Researcher: The target is a META domain-containing protein from Acetobacteraceae, possibly a single domain of it.

Target sequence: MHAPRRAALAAILILPGLAQAMPSRPSDPPGAGVRAPFHVTSEETPRGAPWTVEEIAGRGVDDRPPVELVLLPEGRAGGTGGCNRFTGGYTLDGAALRFGALAATRMACAPALMEREQRFFAAMAEVRAWRIEHGRLLLTDAGGGVVLRLVR

Starting binder: MSRAERKLQELEEAIRLFREEFGEPDELEVGIPVESDESRQLNVVLRAPLDTPAEPGEPLGWLAVYVPFDTPEEREAFERYLRENAERIRRVR

This is the structural model for those sequences.
């Protein structure tokens, strides 16, 4: 006897609205001069300030609107795919980088933006490693192919 | 724990992070259409789509979860797991 315990169907979460619109714009005047007392060479890290995607699998991406990725120190990734906001987990171990499942809002945008966003999320699933070259963050797949190129 | 169960935990964790950032809705209705767009990724939509075509800036639904896999075989196995357990997971009338 397996009366299915129909779990409460009502687990769907109705989006109360996306409170975290995050405009990425330069709004401050050029600030103070150089002040980095730690110019001792430490390698740049992918964590911290947001990255803007400039290429997905070798195809250029304009920034209208931008596709953005941020890697927070507690293993949480977030950003925008250009249409929808997303969040999920990541692991970072040396040069190895992997994203877990990414949860995203489901808003409509122009079809080209939604297609670009799907390409972004598909590329995210392929990421296995990272490196930084000439100020770009390169995210690479298992074969070493660059699937995302980002600037900060 | 099986591979499929570990992937379900990944999906559930993404949902938890989403709820932390965007909150919970007051009312829930779940349909989980499982679509396979990529060989190593599954797009799991956790809410019934809207009935009418949406204009830009309007919602299409509540949540999509993009679940990654190391191999196409792993994705296919997880997709089967979801279909075989759909009533328990989906909680659809």
């Amino acid at each position: 006897m397996h009366a299915p315990r129909r779990a409460a169907l009502a687990a769907i979460l109705i989006l109360p609205g996306l409170a975290q619109a995050m405009p990425s714009r330069p709004s401050d005047p050029p600030g103070a001069g150089v002040r980095a007392p730690f110019h001792v060479t430490s390698e740049e890290t992918p964590r911290g300030a947001p990255w803007t995607v400039e290429e997905i699998a070798g195809r250029g991406v304009d920034d209208r609107p931008p596709v953005e990725l941020v890697l927070l120190p507690e293993g949480r990734a977030g950003g925008t795919g250009g249409c929808n906001r997303f969040t999920g987990g990541y692991t970072l171990d040396g040069a190895a980088l992997r994203f877990g499942a990414l949860a995203a809002t489901r808003m409509a945008c122009a079809p080209a933006l939604m297609e670009r966003e799907q390409r972004f999320f598909a590329a995210m699933a392929e990421v296995r490693a990272w490196r930084i070259e000439h100020g770009r963050l390169l995210l690479t797949d298992a074969g070493g192919g660059v699937v995302l190129r980002l600037v900060r | 724990m099986s591979r499929a169960e570990r992937k379900l935990q990944e999906l559930e964790e993404a949902i938890r992070l989403f709820r932390e950032e965007f909150g919970e809705p007051d009312e829930l209705e779940v349909g989980i259409p499982v679509e396979s767009d990529e060989s190593r990724q599954l797009n799991v939509v956790l809410r019934a789509p809207l009935d009418t075509p949406a204009e830009p800036g309007e919602p299409l639904g509540w949540l999509a979860v993009y679940v990654p896999f190391d191999t196409p075989e792993e994705r296919e196995a997880f997709e089967r797991y979801l279909r075989e357990n759909a009533e328990r997971i989906r909680r659809v009338r």

Modeller: All structures and outcomes here are computed, with effects scored from predicted interfaces, and none is confirmed by experiment.

Researcher: What do the binder loop substitutions P25D and D70Y do?

Modeller: Predicted binding is weaker. D70 forms salt bridges with target R98 and R128. Tyrosine lies against both and hydrogen-bonds to R98, but cannot replace the charge pairing, a plausible cost. Position 25 has no stable contact either way, and the pose shifts.

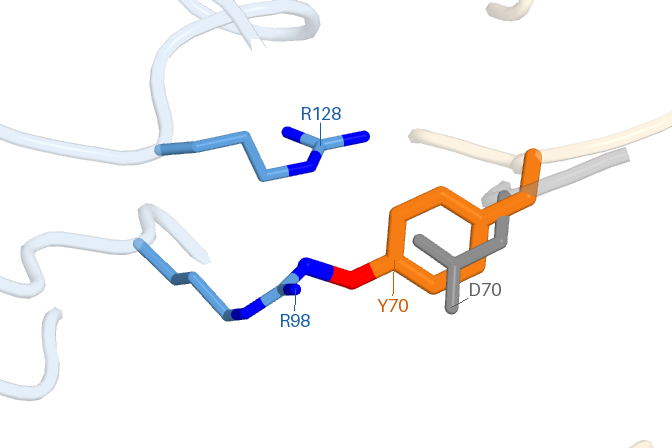
D70Y beside target R98 and R128, with the old side chain gray, the new one orange and target residues blue. Here and below, any dashes link polar atoms that lie close in one sampled model; the text goes by what most predictions agree on, which may be fewer bonds.

Researcher: What about G23A and L60M in loops, with Y66S in strand 3?

Modeller: This variant ranks lower than the start. Serine keeps the backbone hydrogen bond to target L102 but loses the ring's packing against F121. M60 gives up leucine's contacts with target R106 through A108, while position 23 stays off the interface. Either loss could matter.

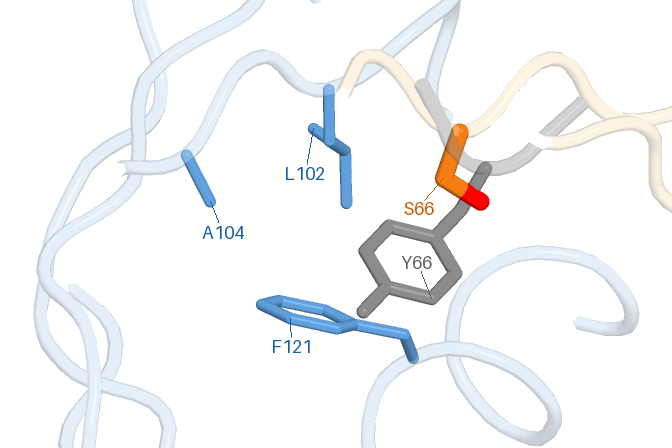
Y66S with target L102, A104 and F121.

Researcher: And A48P and A54P in a loop, with L63A in strand 3?

Modeller: Predicted affinity increases, making this the current lead. Leucine 63 rests on target A103 and A104, whereas alanine only grazes A104 and R106. Neither proline makes a stable contact, and the shifted pose loses loop contacts with target A108 and C109. The contacts don't explain the gain, though prolines may stiffen the loop.

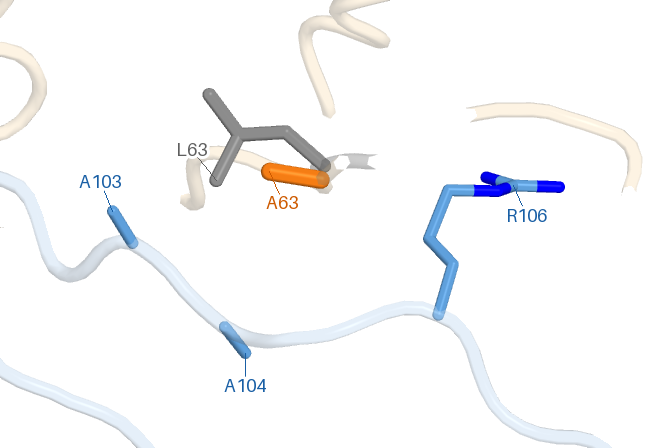
L63A with target A103, A104 and R106.

Researcher: How do A4L in helix 1 and P33R in strand 1 fare?

Modeller: They give a better predicted binder, the new current lead. Position 4 stays off the target, and R33 comes near target R106, a like charge. The benefit may be indirect: in the shifted pose, binder E10 meets target G100, P59 meets M107, and L60 gains a backbone hydrogen bond with R106.

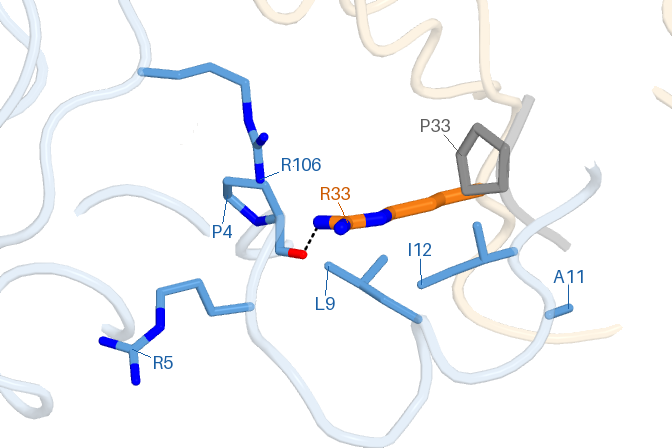
P33R with target R106 and nearby residues including R5 and L9.

Researcher: What happens with the loop substitutions E24F and L28I?

Modeller: The ranking is about the same, so the current lead stays. Neither position holds a steady contact before or after. Binder L60 stops packing against target R106 and M107, with no evident net cost.

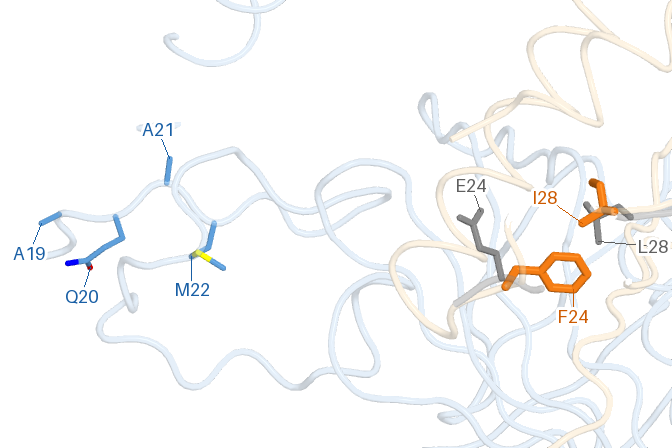
L28I and E24F with target A19, Q20, A21 and M22.

Researcher: And E20F in helix 1, with P25L and E35G in loops?

Modeller: Predicted binding is essentially unchanged, and these are not kept. Phenylalanine removes E20's salt bridge with target R76, while the other two positions lack stable contacts throughout. That bridge may be dispensable, or offset as binder E21 settles against target T87.

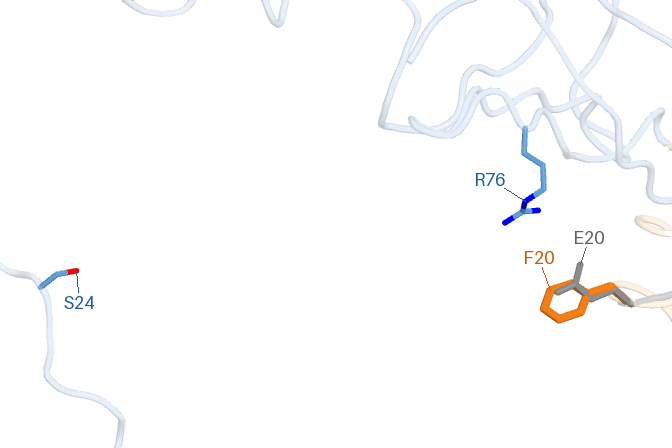
E20F with target S24 and R76.

Researcher: What do the loop substitutions R47P and L60I bring?

Modeller: The variant is superior by the score and becomes the current lead. R47 has no stable contact, but the backbones of P47 and neighbouring L46 hydrogen-bond to target R106. I60 keeps leucine's backbone pairing and packing with R106, while leaving M107 and A108. As the pose shifts, binder E21 forms a salt bridge with target R85, and P54 meets A108. Proline may shape the loop to receive R106.

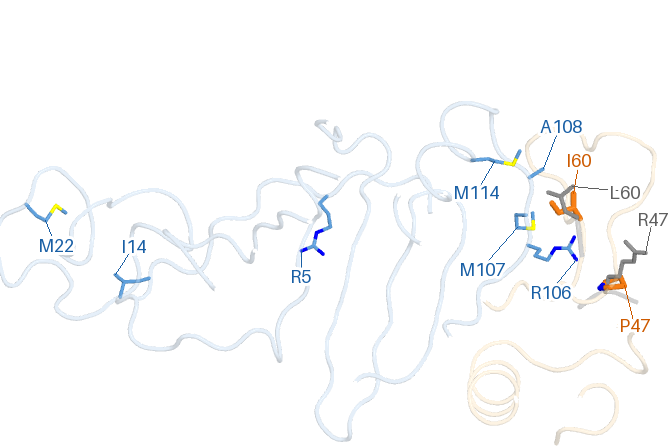
L60I and R47P with target residues including R106, M107 and A108.

Researcher: How about Q41F in strand 2, P56I in a loop and A63W in strand 3?

Modeller: Predicted affinity decreases sharply. Phenylalanine touches target A122 but cannot make glutamine's hydrogen bond to the F121 backbone. I56 meets target C109 as proline does, and W63 merely brushes A103 through R106. Binder L46 and P47 also lose their bonds to R106, so the lost hydrogen bonds may be the cost.

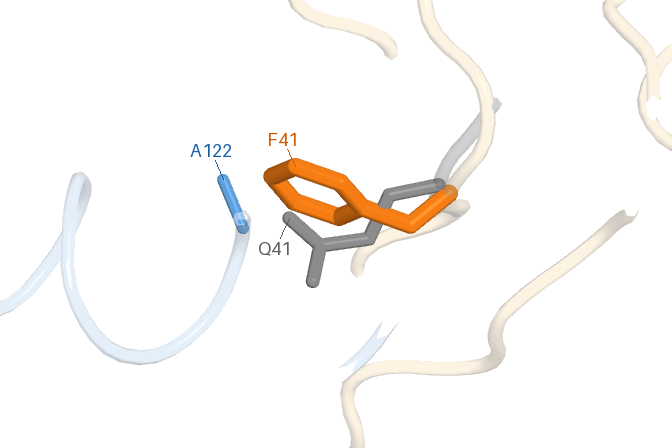
Q41F with target A122.

Researcher: What about E21W in helix 1 and G57M in a loop?

Modeller: It is a much poorer predicted binder. Tryptophan trades the salt bridge with target R85 for packing on F86 and T87. Methionine loses glycine's backbone bond with target A108, perhaps because this loop needs glycine's flexibility. The bonds from binder L46 and P47 to R106 disappear too.

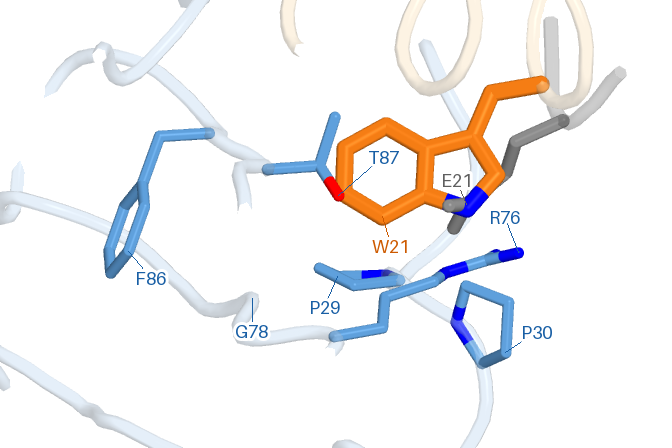
E21W with target residues including R76, F86 and T87.

Researcher: And E21R in the helix, V65I in strand 3 and F69Y in the following loop?

Modeller: This ranks far lower than the current lead. Arginine loses the bridge with target R85 and would be expected to repel it. I65 sits on target A103 as valine does, and Y69 drops a faint contact with R128. The charge reversal is the likeliest cause, though it is not isolated.

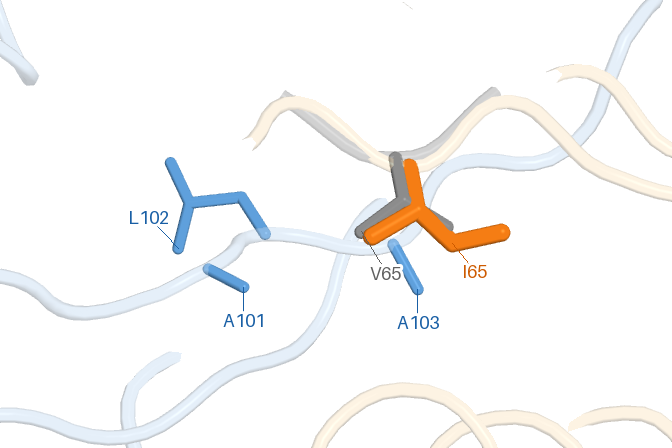
V65I with target A101, L102 and A103.

Researcher: What follows from E58R in a loop and V67S in strand 3?

Modeller: Predicted binding weakens. Position 58 keeps its backbone bond with target A108, and position 67 still only skims A101. Binder L46 loses its bond to target R106. The contacts say little more, though serine generally supports a strand less well than valine.

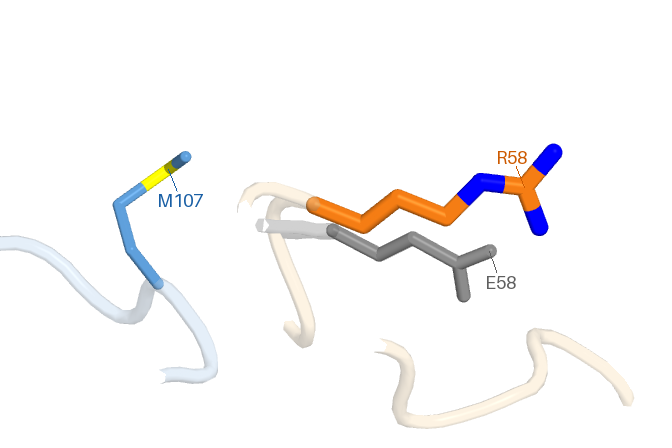
E58R with target M107.

Researcher: What if I60L and A63L restore both starting leucines?

Modeller: The result is inferior by the score. L60 adds packing on target M107 and A108, and L63 rests on A103, but the binder's E21 bridge to R85 and P54 contact with A108 vanish. Extra local packing may come at the expense of fit elsewhere.

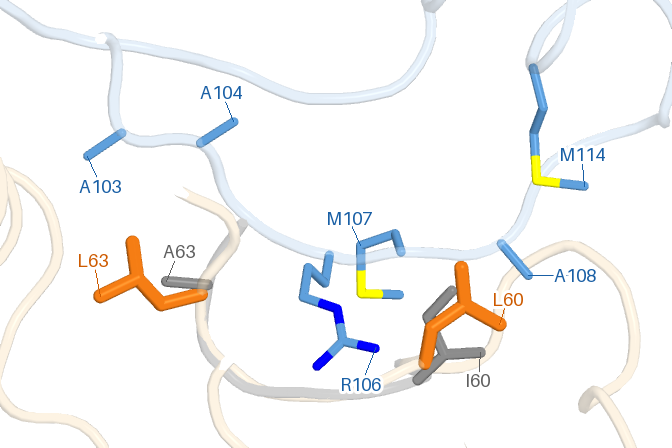
I60L and A63L with target A103, A104, R106, M107, A108 and M114.

Researcher: How do the neighbouring loop substitutions G57E and E58H fare?

Modeller: Predicted affinity falls steeply. Both original residues make backbone bonds with target A108, whereas E57 has no stable contact and H58 only packs there. Binder L46 and P47 also release target R106. This again suggests that glycine 57 helps set the loop's shape.

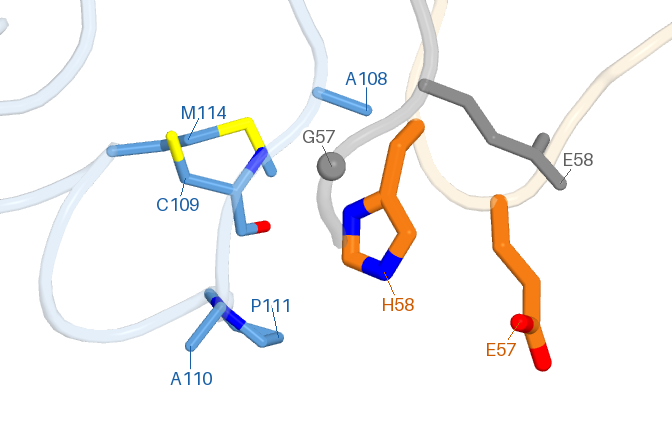
E58H and G57E with target residues including A108, C109 and A110.

Researcher: And F18I in helix 1 with R40Y in a loop?

Modeller: Predicted binding is much weaker. Isoleucine touches target A103 through T105 as phenylalanine does, though with a smaller side chain. Tyrosine abolishes R40's salt bridge with target E126, and the bonds from binder L46 and P47 to R106 go too. Either substitution could be responsible.

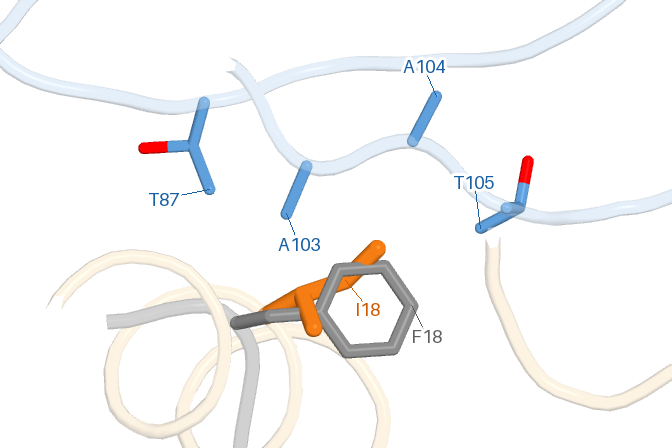
F18I with target T87, A103, A104 and T105.

Researcher: What about reverting P47R together with I60L and A63L?

Modeller: That is far inferior by the score. Binder positions 46, 47 and 60 all lose their bonds to target R106, while L63, like alanine, only grazes A104 and R106. The two leucines alone cost less, which suggests that proline 47 itself helps, at least in their company.

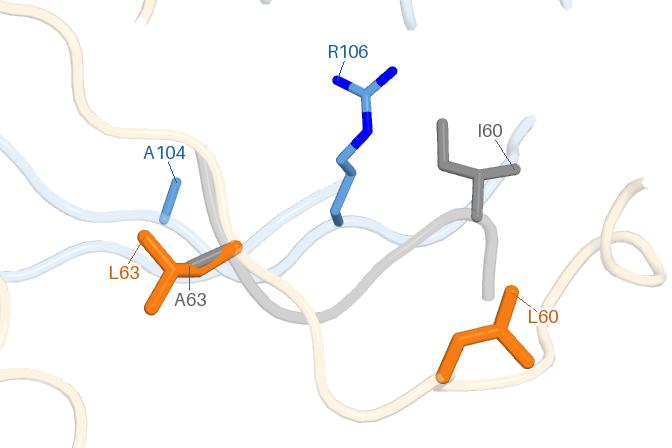
I60L and A63L with target A104 and R106.

Researcher: What do the loop substitutions I60T and F69L do?

Modeller: The variant ranks lower. Threonine adds hydrogen bonding with target R106 but loses isoleucine's packing, so nonpolar contact may be worth more here. L69 loses a light touch on target R128, and binder E10 loses its bond to the A101 backbone.

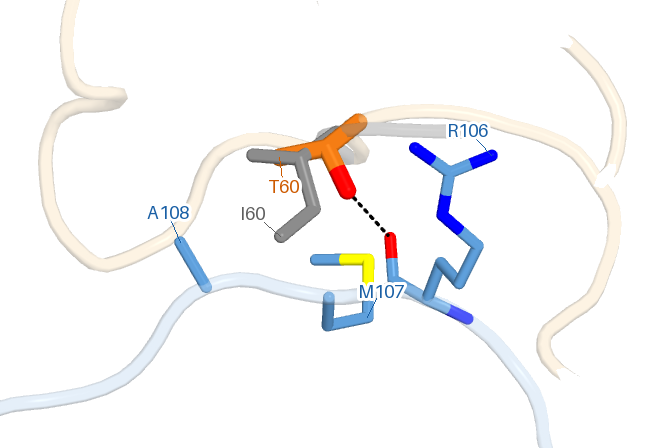
I60T with target R106, M107 and A108.

Researcher: Which design is best overall?

Modeller: The current lead, carrying A4L, P33R, R47P, A48P, A54P, L60I and L63A. It ranks far higher than the start, and its predicted interface is confident.

Final sequence: MSRLERKLQELEEAIRLFREEFGEPDELEVGIRVESDESRQLNVVLPPPLDTPPEPGEPIGWAAVYVPFDTPEEREAFERYLRENAERIRRVR

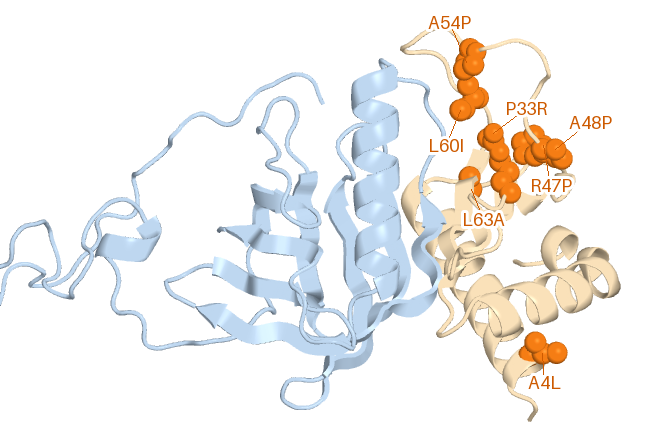
The final complex, with the target pale blue, the binder pale orange and side chains that differ from the start as orange spheres.

Researcher: What does this target want from a binder?

Modeller: The predictions favor backbone pairing along target L102 through A108: binder Y66 with L102, A64 with A104, I60 and G61 with R106, and G57 and E58 with A108. Target R106 also bonds to the backbones of binder L46 and P47. Proline at 47, glycine at 57, isoleucine at 60 and a small residue at 63 appear to suit this arrangement.

Around it, they favor complementary charges: binder E21 for target R85, D70 for R98 and R128, and R40 for E126. Binder Q41 bonds to the backbone of target F121, while the rings of Y66 and F18 cover F121 and A103 through T105, respectively.

Since substitutions come in groups, individual preferences remain inferences. The predictions argue against replacing those charged or hydrogen-bonding side chains with aromatics, reversing the charge at 21, or adding bulk at 57 and 63.